Designing a minibinder against a ChrB C-terminal domain-containing protein

The target is a ChrB C-terminal domain-containing protein from Paracoccaceae.

Target sequence: MSTLNNISPTQLLRVIGTRLPALSATHLQDTDRWVTRHRPKIDRIACAWLVLRFINPDAQIMSVPPAVVPGVAERFSAILFNVAGVTLTHRGDSCTSDTIIADFKLSRPALDLLAAVVRATDTNQHQACPQAAGLVALSVGLSGMHKDDNQQLGAALPLCDALFRWTRDGFVENHKSTLNSRADA

Starting binder: MSEEEKEEKMEELEESFWSIKRLLQLEYQKEMKNSGGNKEKMKKVAKKFVDDAQGLVKFFKDVAKELSDDFDDDDFDEFLKFIKFFKILFLN

In silico complex, binder last:
């Protein structure tokens, strides 16, 4: 099962770099540094997970107060996400994780389902997606366990891995509430 | 801005400083390991770390001083001493 996702992050960077005008292939290859706002919620955790698992396993995620994000990005040549003026930001009901999946051509049923759970969690649509309530509780618990955002992220990565594994195996479940979450739209 | 809001923002800045410092240290350790003992690569990795560490201290000191004139930068002193010692050992 794991061999079905054989595209390496390096191979993916080469392909995607030519299709992202705001992110050049050279810049993506020149730095492992990414920057976003501190106090990450589930969407930013999922974004970091996507980067680390599908884009660059050596990525270093800097989480800083909003006021210093641009200065940190410039001083340390970091890739911005979830800020104005970059491709990696959300729109309307979409989350930044949705944008990353689209722009890096990662779409597949399991990731699309994971993104839907993240989006429901991030937008407080817990009744439409039962998994969202559980993910909120885990996210809040992890935040309380870790004062350092990078330690929190490190602890959250296995949870995202487990959620991703569940989305790959979720077709065996008879419960259809997750698949019908869009009925309220 | 209230004194409570200034203190919260200062604490956030300090947390971010230490978080980025740790990332730079981990990055340095990984890049030094990947240098495979090559002296020219090791020197470049060490120089990059020194430049980044000094820039980190300067950037956050400047931001903290804009937030409060009574900023106490003792929290950075131990890291600055380490960077000075590191520079002597690896770059001079």
């Amino acid at each position: 099962m794991s061999t079905l996702n054989n595209i390496s992050p390096t191979q993916l960077l080469r392909v995607i770099g030519t299709r992202l005008p705001a992110l050049s292939a050279t810049h993506l290859q020149d730095t492992d540094r990414w920057v976003t706002r501190h106090r990450p919620k589930i969407d930013r955790i999922a974004c970091a997970w996507l980067v680390l698992r599908f884009i660059n396993p050596d990525a270093q995620i800097m989480s800083v107060p909003p006021a210093v994000v641009p200065g940190v990005a410039e001083r340390f040549s970091a890739i911005l996400f979830n800020v104005a003026g970059v491709t990696l930001t959300h729109r309307g009901d979409s989350c930044t994780s949705d944008t990353i999946i689209a722009d890096f051509k990662l779409s597949r049923p399991a990731l699309d389902l994971l993104a839907a759970v993240v989006r429901a969690t991030d937008t407080n649509q817990h009744q439409a997606c039962p998994q969202a309530a559980g993910l909120v509780a885990l996210s809040v618990g992890l935040s309380g366990m870790h004062k350092d955002d990078n330690q929190q992220l490190g602890a959250a990565l296995p949870l995202c891995d487990a959620l991703f594994r569940w989305t790959r195996d979720g077709f065996v479940e008879n419960h259809k509430s997750t698949l019908n979450s869009r009925a309220d739209a | 801005m209230s004194e409570e809001e200034k203190e919260e923002k200062m604490e956030e800045l300090e947390e971010s400083f230490w978080s980025i410092k740790r990332l730079l240290q981990l990055e340095y350790q990984k890049e030094m390991k990947n240098s495979g003992g090559n002296k020219e690569k090791m020197k470049k990795v060490a120089k990059k770390f020194v430049d980044d560490a000094q820039g980190l201290v300067k950037f956050f000191k400047d931001v903290a001083k804009e937030l409060s004139d009574d900023f106490d930068d003792d929290d950075f002193d131990e890291f600055l001493k380490f960077i000075k010692f590191f520079k002597i050992l690896f770059l001079n």

All structures and outcomes here are computed predictions, not laboratory measurements.

1. The binder swaps Glu12Asp, Ser16Ala and Phe59Val together outperform the start in silico. On helix 1, Asp12 stays against target His38 and adds a salt bridge to target Arg39, while Ala16 meets target Pro65 as well as Val64. On helix 2, Val59 keeps target Val68 and Gly71 but trades Val72 for Arg75. The new charge pair and nonpolar contact may both help, though no swap is isolated. All three enter the working design.

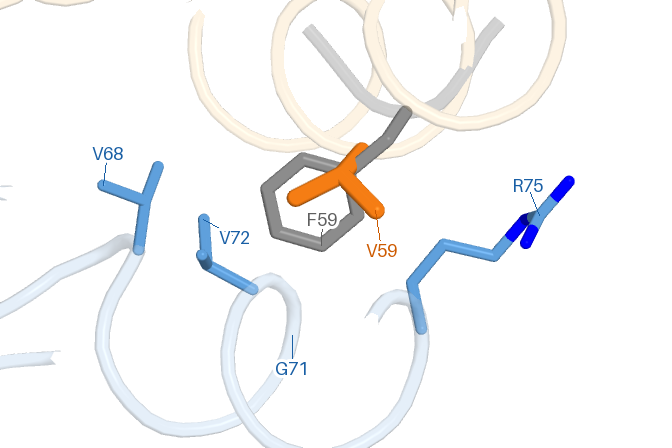
Phe59Val, with the old side chain gray, the new one orange, and target Val68, Gly71, Val72 and Arg75 blue. Throughout, dashed lines are the polar contacts of just the one model drawn; the text counts only contacts that most of the models share.

2. Ser19Asn, Glu31Phe and Asp77Arg come out far behind in the prediction. Binder Ser19 hydrogen-bonds to target Asp148 and Asn150, whereas asparagine only grazes them and the binder shifts. Binder positions 31 and 77 make no lasting target contact before or after.

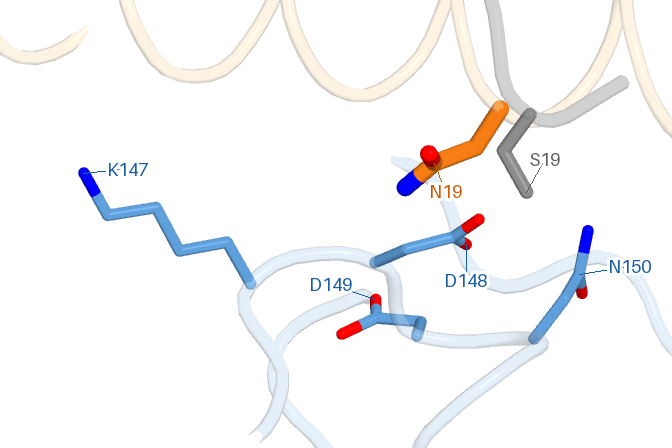
Ser19Asn near target Asp148, Asp149 and Asn150.

3. For Glu8Ile, Glu27Leu and Phe60Tyr, the predicted effect is negative. Leu27 rests against target Arg33 and Phe76 but cannot keep glutamate's salt bridge to Arg33. Tyr60 adds target Leu4, and Ile8 loses a faint contact with target Arg39. The binder moves and its Asp12 loses both partners, so the added packing may not repay the lost charge pairs.

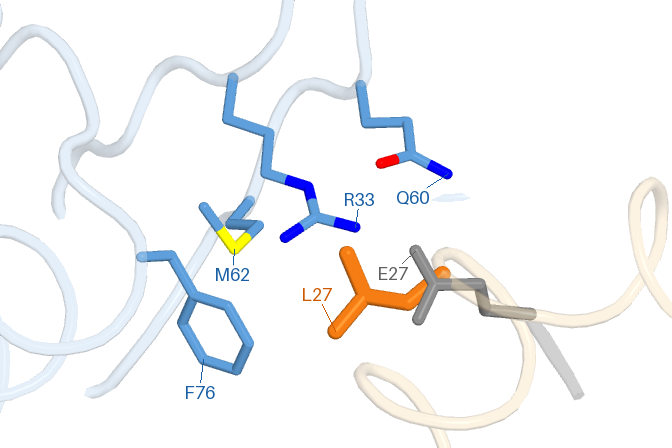
Glu27Leu near target Arg33, Gln60 and Phe76, with the old binder overlaid on the new pose.

4. Glu8Asp, Asp12Gly and Leu56Phe underperform badly in silico. Lacking a side chain, Gly12 gives up the packing against target His38 and the bridge to Arg39, a plausible cost. The binder shifts, although position 56 still meets target Phe76.

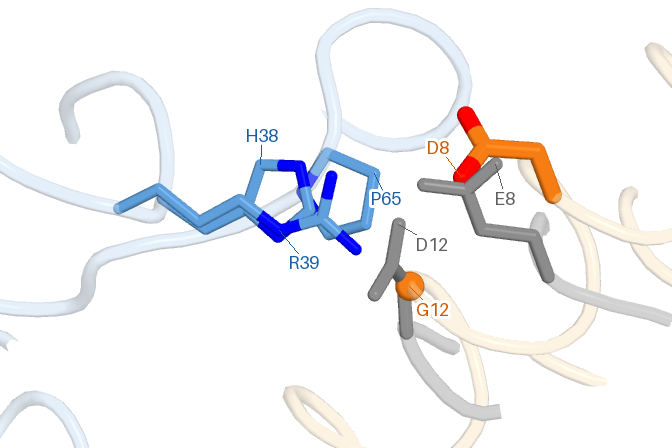
Asp12Gly and Glu8Asp beside target His38, Arg39 and Pro65.

5. With Leu13Met and Ala16Gln, the candidate falls far behind in the prediction. Met13 firms up light contacts with target Pro65 and Val68, while Gln16 leaves target Val64 and reaches His38 and Asp149. A long polar side chain may fit poorly in alanine's nonpolar spot, despite the new contacts.

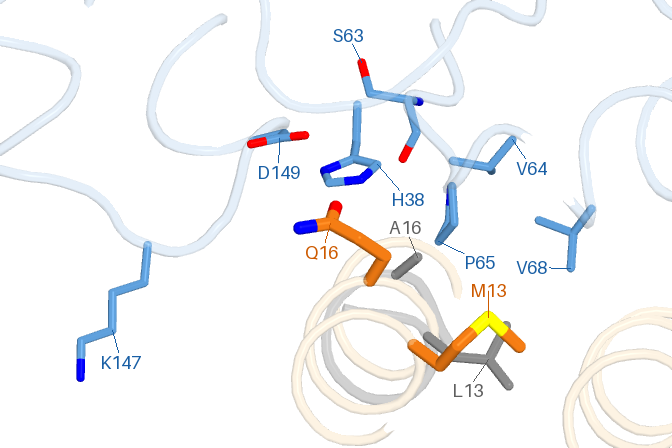
Ala16Gln and Leu13Met among target His38, Val64, Pro65, Val68 and Asp149.

6. Glu8Asp with Asp12Phe has a negative predicted effect. Phe12 lies against target His38 and Arg39 but forms no salt bridge, and Asp8 loses touch with that arginine. An aromatic ring seems a poor substitute for an acid here.

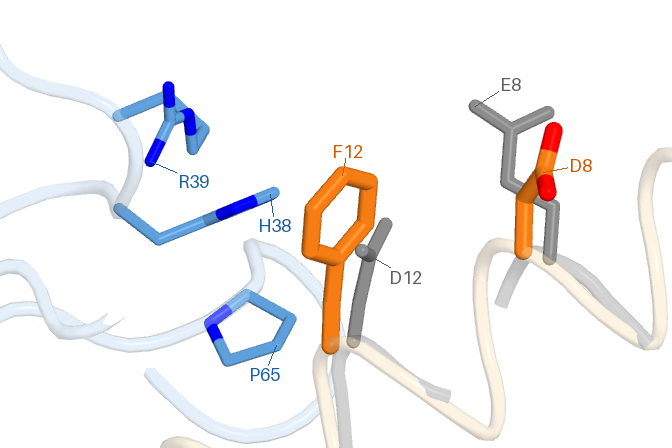
Asp12Phe and Glu8Asp beside target His38, Arg39 and Pro65.

7. Leu23Thr and Val59Asn strongly underperform in silico. The original side chains lie against target Asn150 and against target Val68, Gly71 and Arg75, respectively. Making both polar may weaken this packing, but the candidate cannot be placed reliably, so its contacts are unknown.

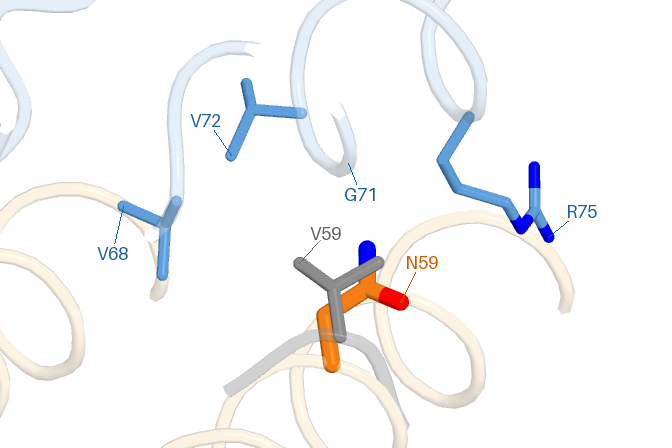
Val59Asn overlaid on the earlier pose, near target Val68, Gly71, Val72 and Arg75.

8. The predicted effect of Ser19Phe, Ile20Thr and Asp51Glu is strongly negative. Phe19 loses serine's hydrogen bonds, Thr20 moves from target Met62 and Val64 to Val72 and Phe76, and Glu51 loses a backbone hydrogen bond with target Arg75. The shifted binder also breaks its Lys30 bridge to target Asp58, leaving several possible causes.

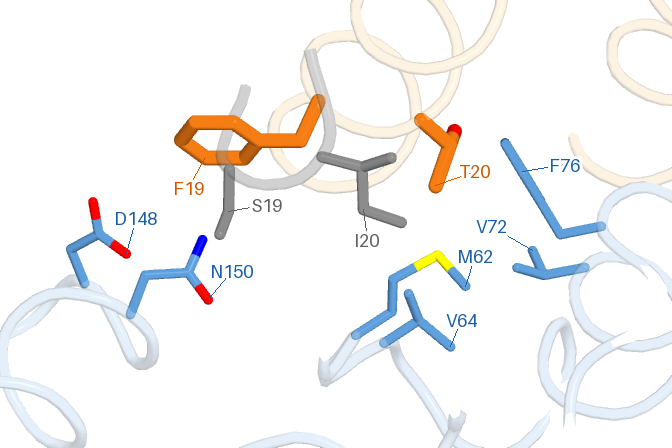
Ile20Thr and Ser19Phe with target Met62, Val64, Val72, Phe76, Asp148 and Asn150.

9. Glu8Leu, Ala16Leu and Leu24Ile come out far behind in the prediction, with no dependable placement on the target. Of the replaced residues, only Ala16 is closely packed, against target Val64 and Pro65. Taken with candidate 5, this suggests little room there for a large side chain, polar or not.

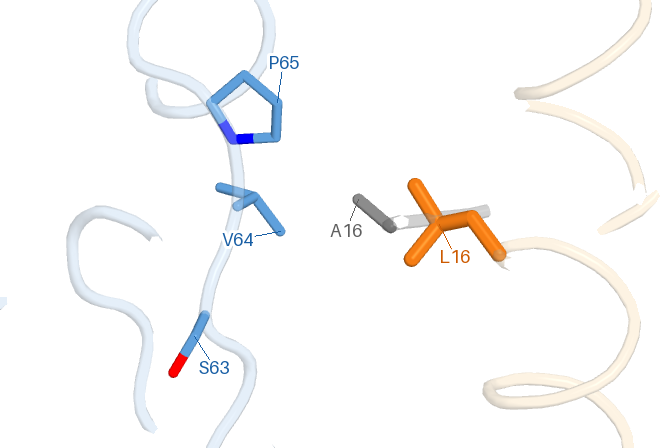
Ala16Leu overlaid on the earlier pose, beside target Ser63, Val64 and Pro65.

10. Glu15Thr, Asp52Phe and Val63Met underperform by a wide margin in silico, and the binding arrangement is uncertain. Binder Asp52 pairs with target Arg33 and leans on target Phe76. Removing its charge may hurt, as may enlarging binder Val63 beside target Ala67 and Val68.

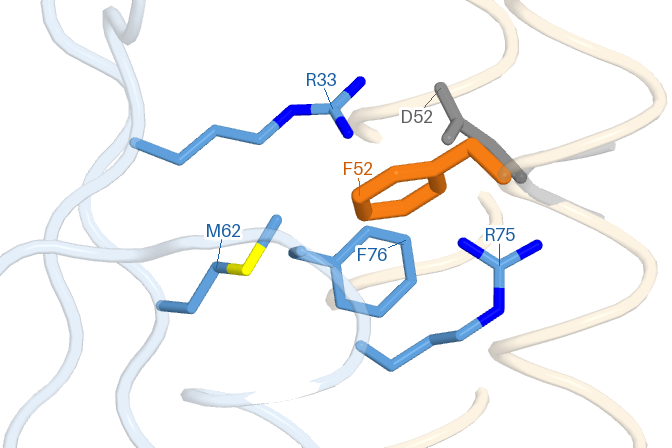
Asp52Phe overlaid on the earlier pose, near target Arg33, Arg75 and Phe76.

11. Glu14Met and Val63Ala come out ahead in the prediction. Position 14 stays clear of the target, and Ala63 only brushes target Val68, where valine touched both Ala67 and Val68. Elsewhere, binder Glu11 gains a salt bridge to target Lys147, and binder Leu13 settles against target Val68, so the benefit may be indirect. Both swaps join the working design.

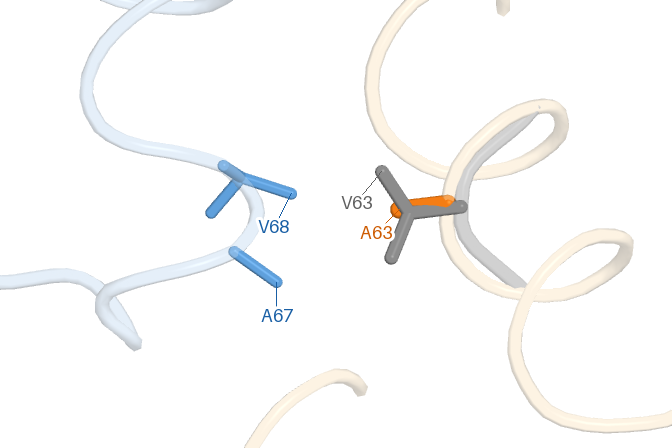
Val63Ala beside target Ala67 and Val68.

12. Glu15Arg, Leu23Met and Gly55Ala finish about level with the new working design in silico. Met23 trades target Asn150 for Gln60 and Met62, and Ala55 meets target Arg75. However, Arg15 puts a positive charge beside target Lys147, and polar links to target Lys147, Asp148 and Arg75 disappear. Gains and losses may cancel, and the swaps are not kept.

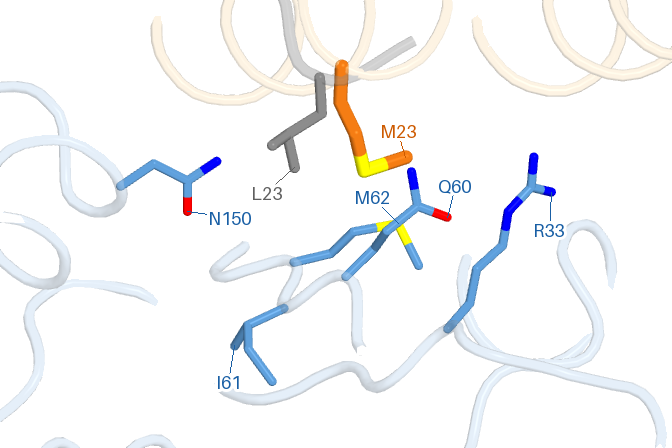
Leu23Met near target Arg33, Gln60, Met62 and Asn150.

13. Leu23Met with Ala53Gly makes little predicted difference and is set aside. Met23 again moves to target Gln60 and Met62, while position 53 has no stable target contact. Either flexible methionine or branched leucine appears acceptable at binder position 23.

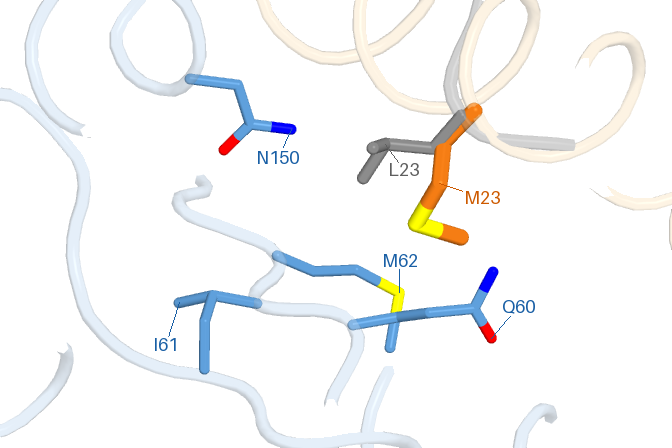
Leu23Met near target Gln60, Ile61, Met62 and Asn150.

14. For Ser19Asn, Leu23Met and Ser35Ala, the predicted effect is roughly neutral, so the working design stands. Asn19 preserves the hydrogen bond to target Asp148, Met23 behaves as before, and Ala35 is off the interface, although bridges to target Lys147 and Asp58 lapse. Asparagine at 19, also present in candidate 2, is tolerated in this setting.

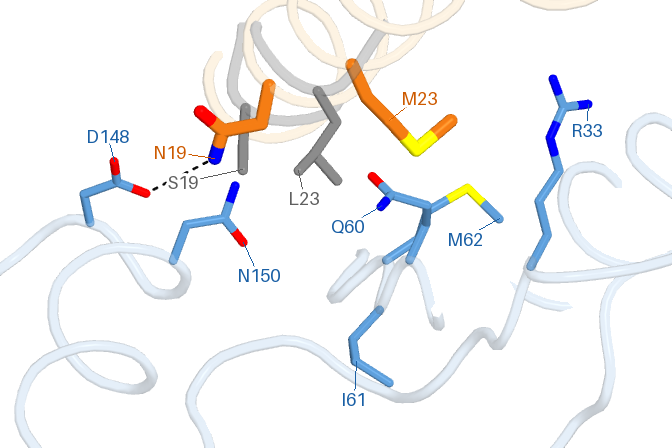
Leu23Met and Ser19Asn with target Gln60, Met62, Asp148 and Asn150.

15. Leu23Met and Glu31Phe come out about even in the prediction and are not adopted. Met23 repeats its change of partners, Phe31 finds none, and the bridge to target Lys147 is lost. Candidate 2's decline may therefore stem from Asp77Arg or from that combination in the older design, but the contacts do not settle it.

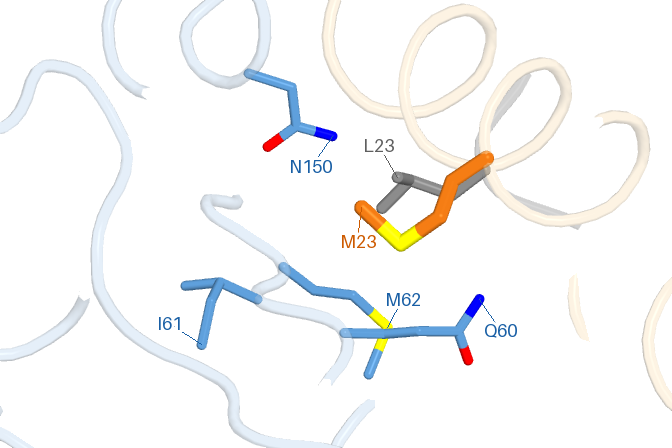
Leu23Met beside target Gln60, Met62 and Asn150.

16. Glu15Arg and Lys58Asp leave the prediction essentially unchanged, and neither is kept. Position 15 still lies against target Lys147, and position 58 remains off the interface. Binder Glu8 and Asp12 lose their bridges to target Arg39, as does binder Glu11 to target Lys147. The contacts do not explain why this costs so little.

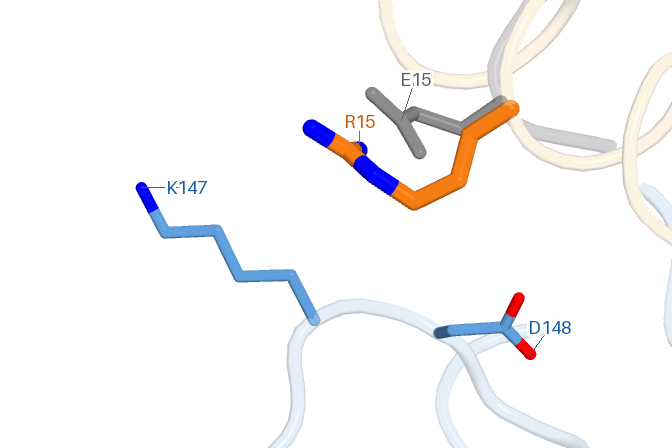
Glu15Arg beside target Lys147 and Asp148.

17. Glu8Gln, Arg22Asn and Glu27Tyr roughly match the working design in silico and do not replace it. They remove salt bridges to target Arg39, Asp148 and Arg33, respectively. New hydrogen bonds may compensate, from binder Tyr27 to target Asp32 and from binder Tyr28 to target Arg33.

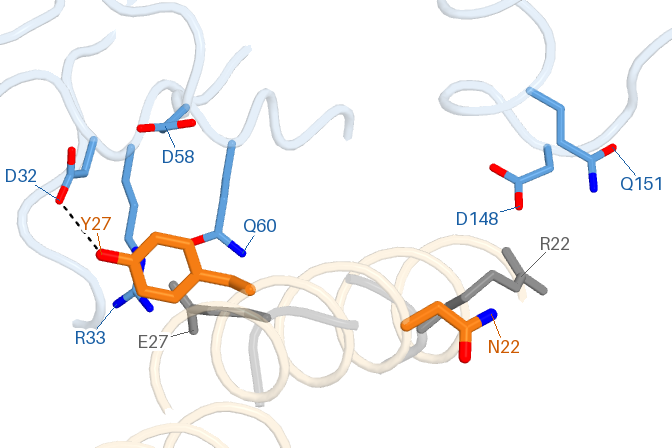
Glu27Tyr and Arg22Asn with target Asp32, Arg33, Gln60 and Asp148.

18. Asp12Lys, Ser19Gly and Leu24Trp have a large negative predicted effect. Lys12 keeps target His38 but cannot pair with the similarly charged Arg39. Gly19 loses the hydrogen bond to target Asp148, and Trp24 loses leucine's contact with target Phe76. Any of these could contribute.

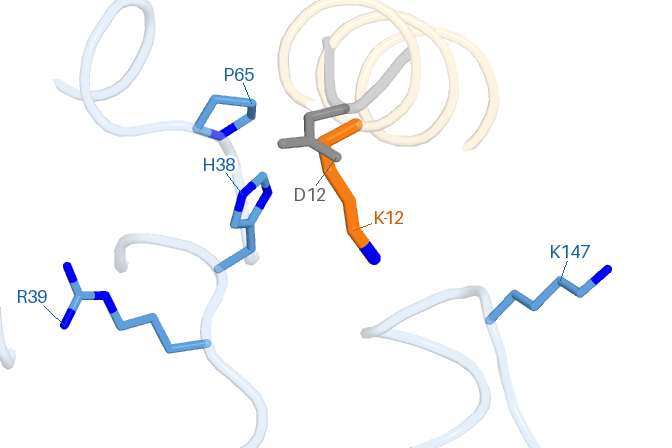
Asp12Lys near target His38, Arg39, Pro65 and Lys147.

The best design in the predictions is candidate 11, which carries Glu12Asp, Glu14Met, Ser16Ala, Phe59Val and Val63Ala. It outperforms the start in silico, and its interface is modelled with confidence.

Final binder: MSEEEKEEKMEDLMEAFWSIKRLLQLEYQKEMKNSGGNKEKMKKVAKKFVDDAQGLVKVFKDAAKELSDDFDDDDFDEFLKFIKFFKILFLN

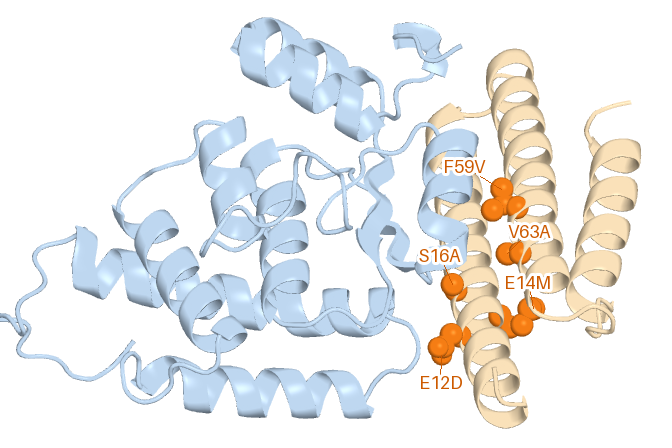
The final complex, with the target pale blue, the binder pale orange and side chains that differ from the start as orange spheres.

The predictions favor a binder whose first two helices cover the target's nonpolar Met62, Val64, Pro65, Val68, Val72 and Phe76. This calls for a small residue at binder position 16 and hydrophobic ones at 13, 20, 24, 56, 59 and 60. Alanine suffices at 63, and leucine or methionine serves at 23.

Around that core, they favor aspartate at binder position 12 facing target Arg39, an acid at 52 facing target Arg33, and a small hydrogen-bonding residue at 19 facing target Asp148. Binder Asp51 pairs with target Arg75, and binder position 27 appears to suit a side chain able to make polar contacts. Several salt bridges, even that of Asp12, can lapse at little predicted cost.

The predictions disfavor bulk at binder position 16, glycine or phenylalanine at 12 or 19, lysine at 12, loss of the acid at 52, and polar residues at 20, 23 or 59. Because every candidate combines swaps, each of these preferences remains an inference.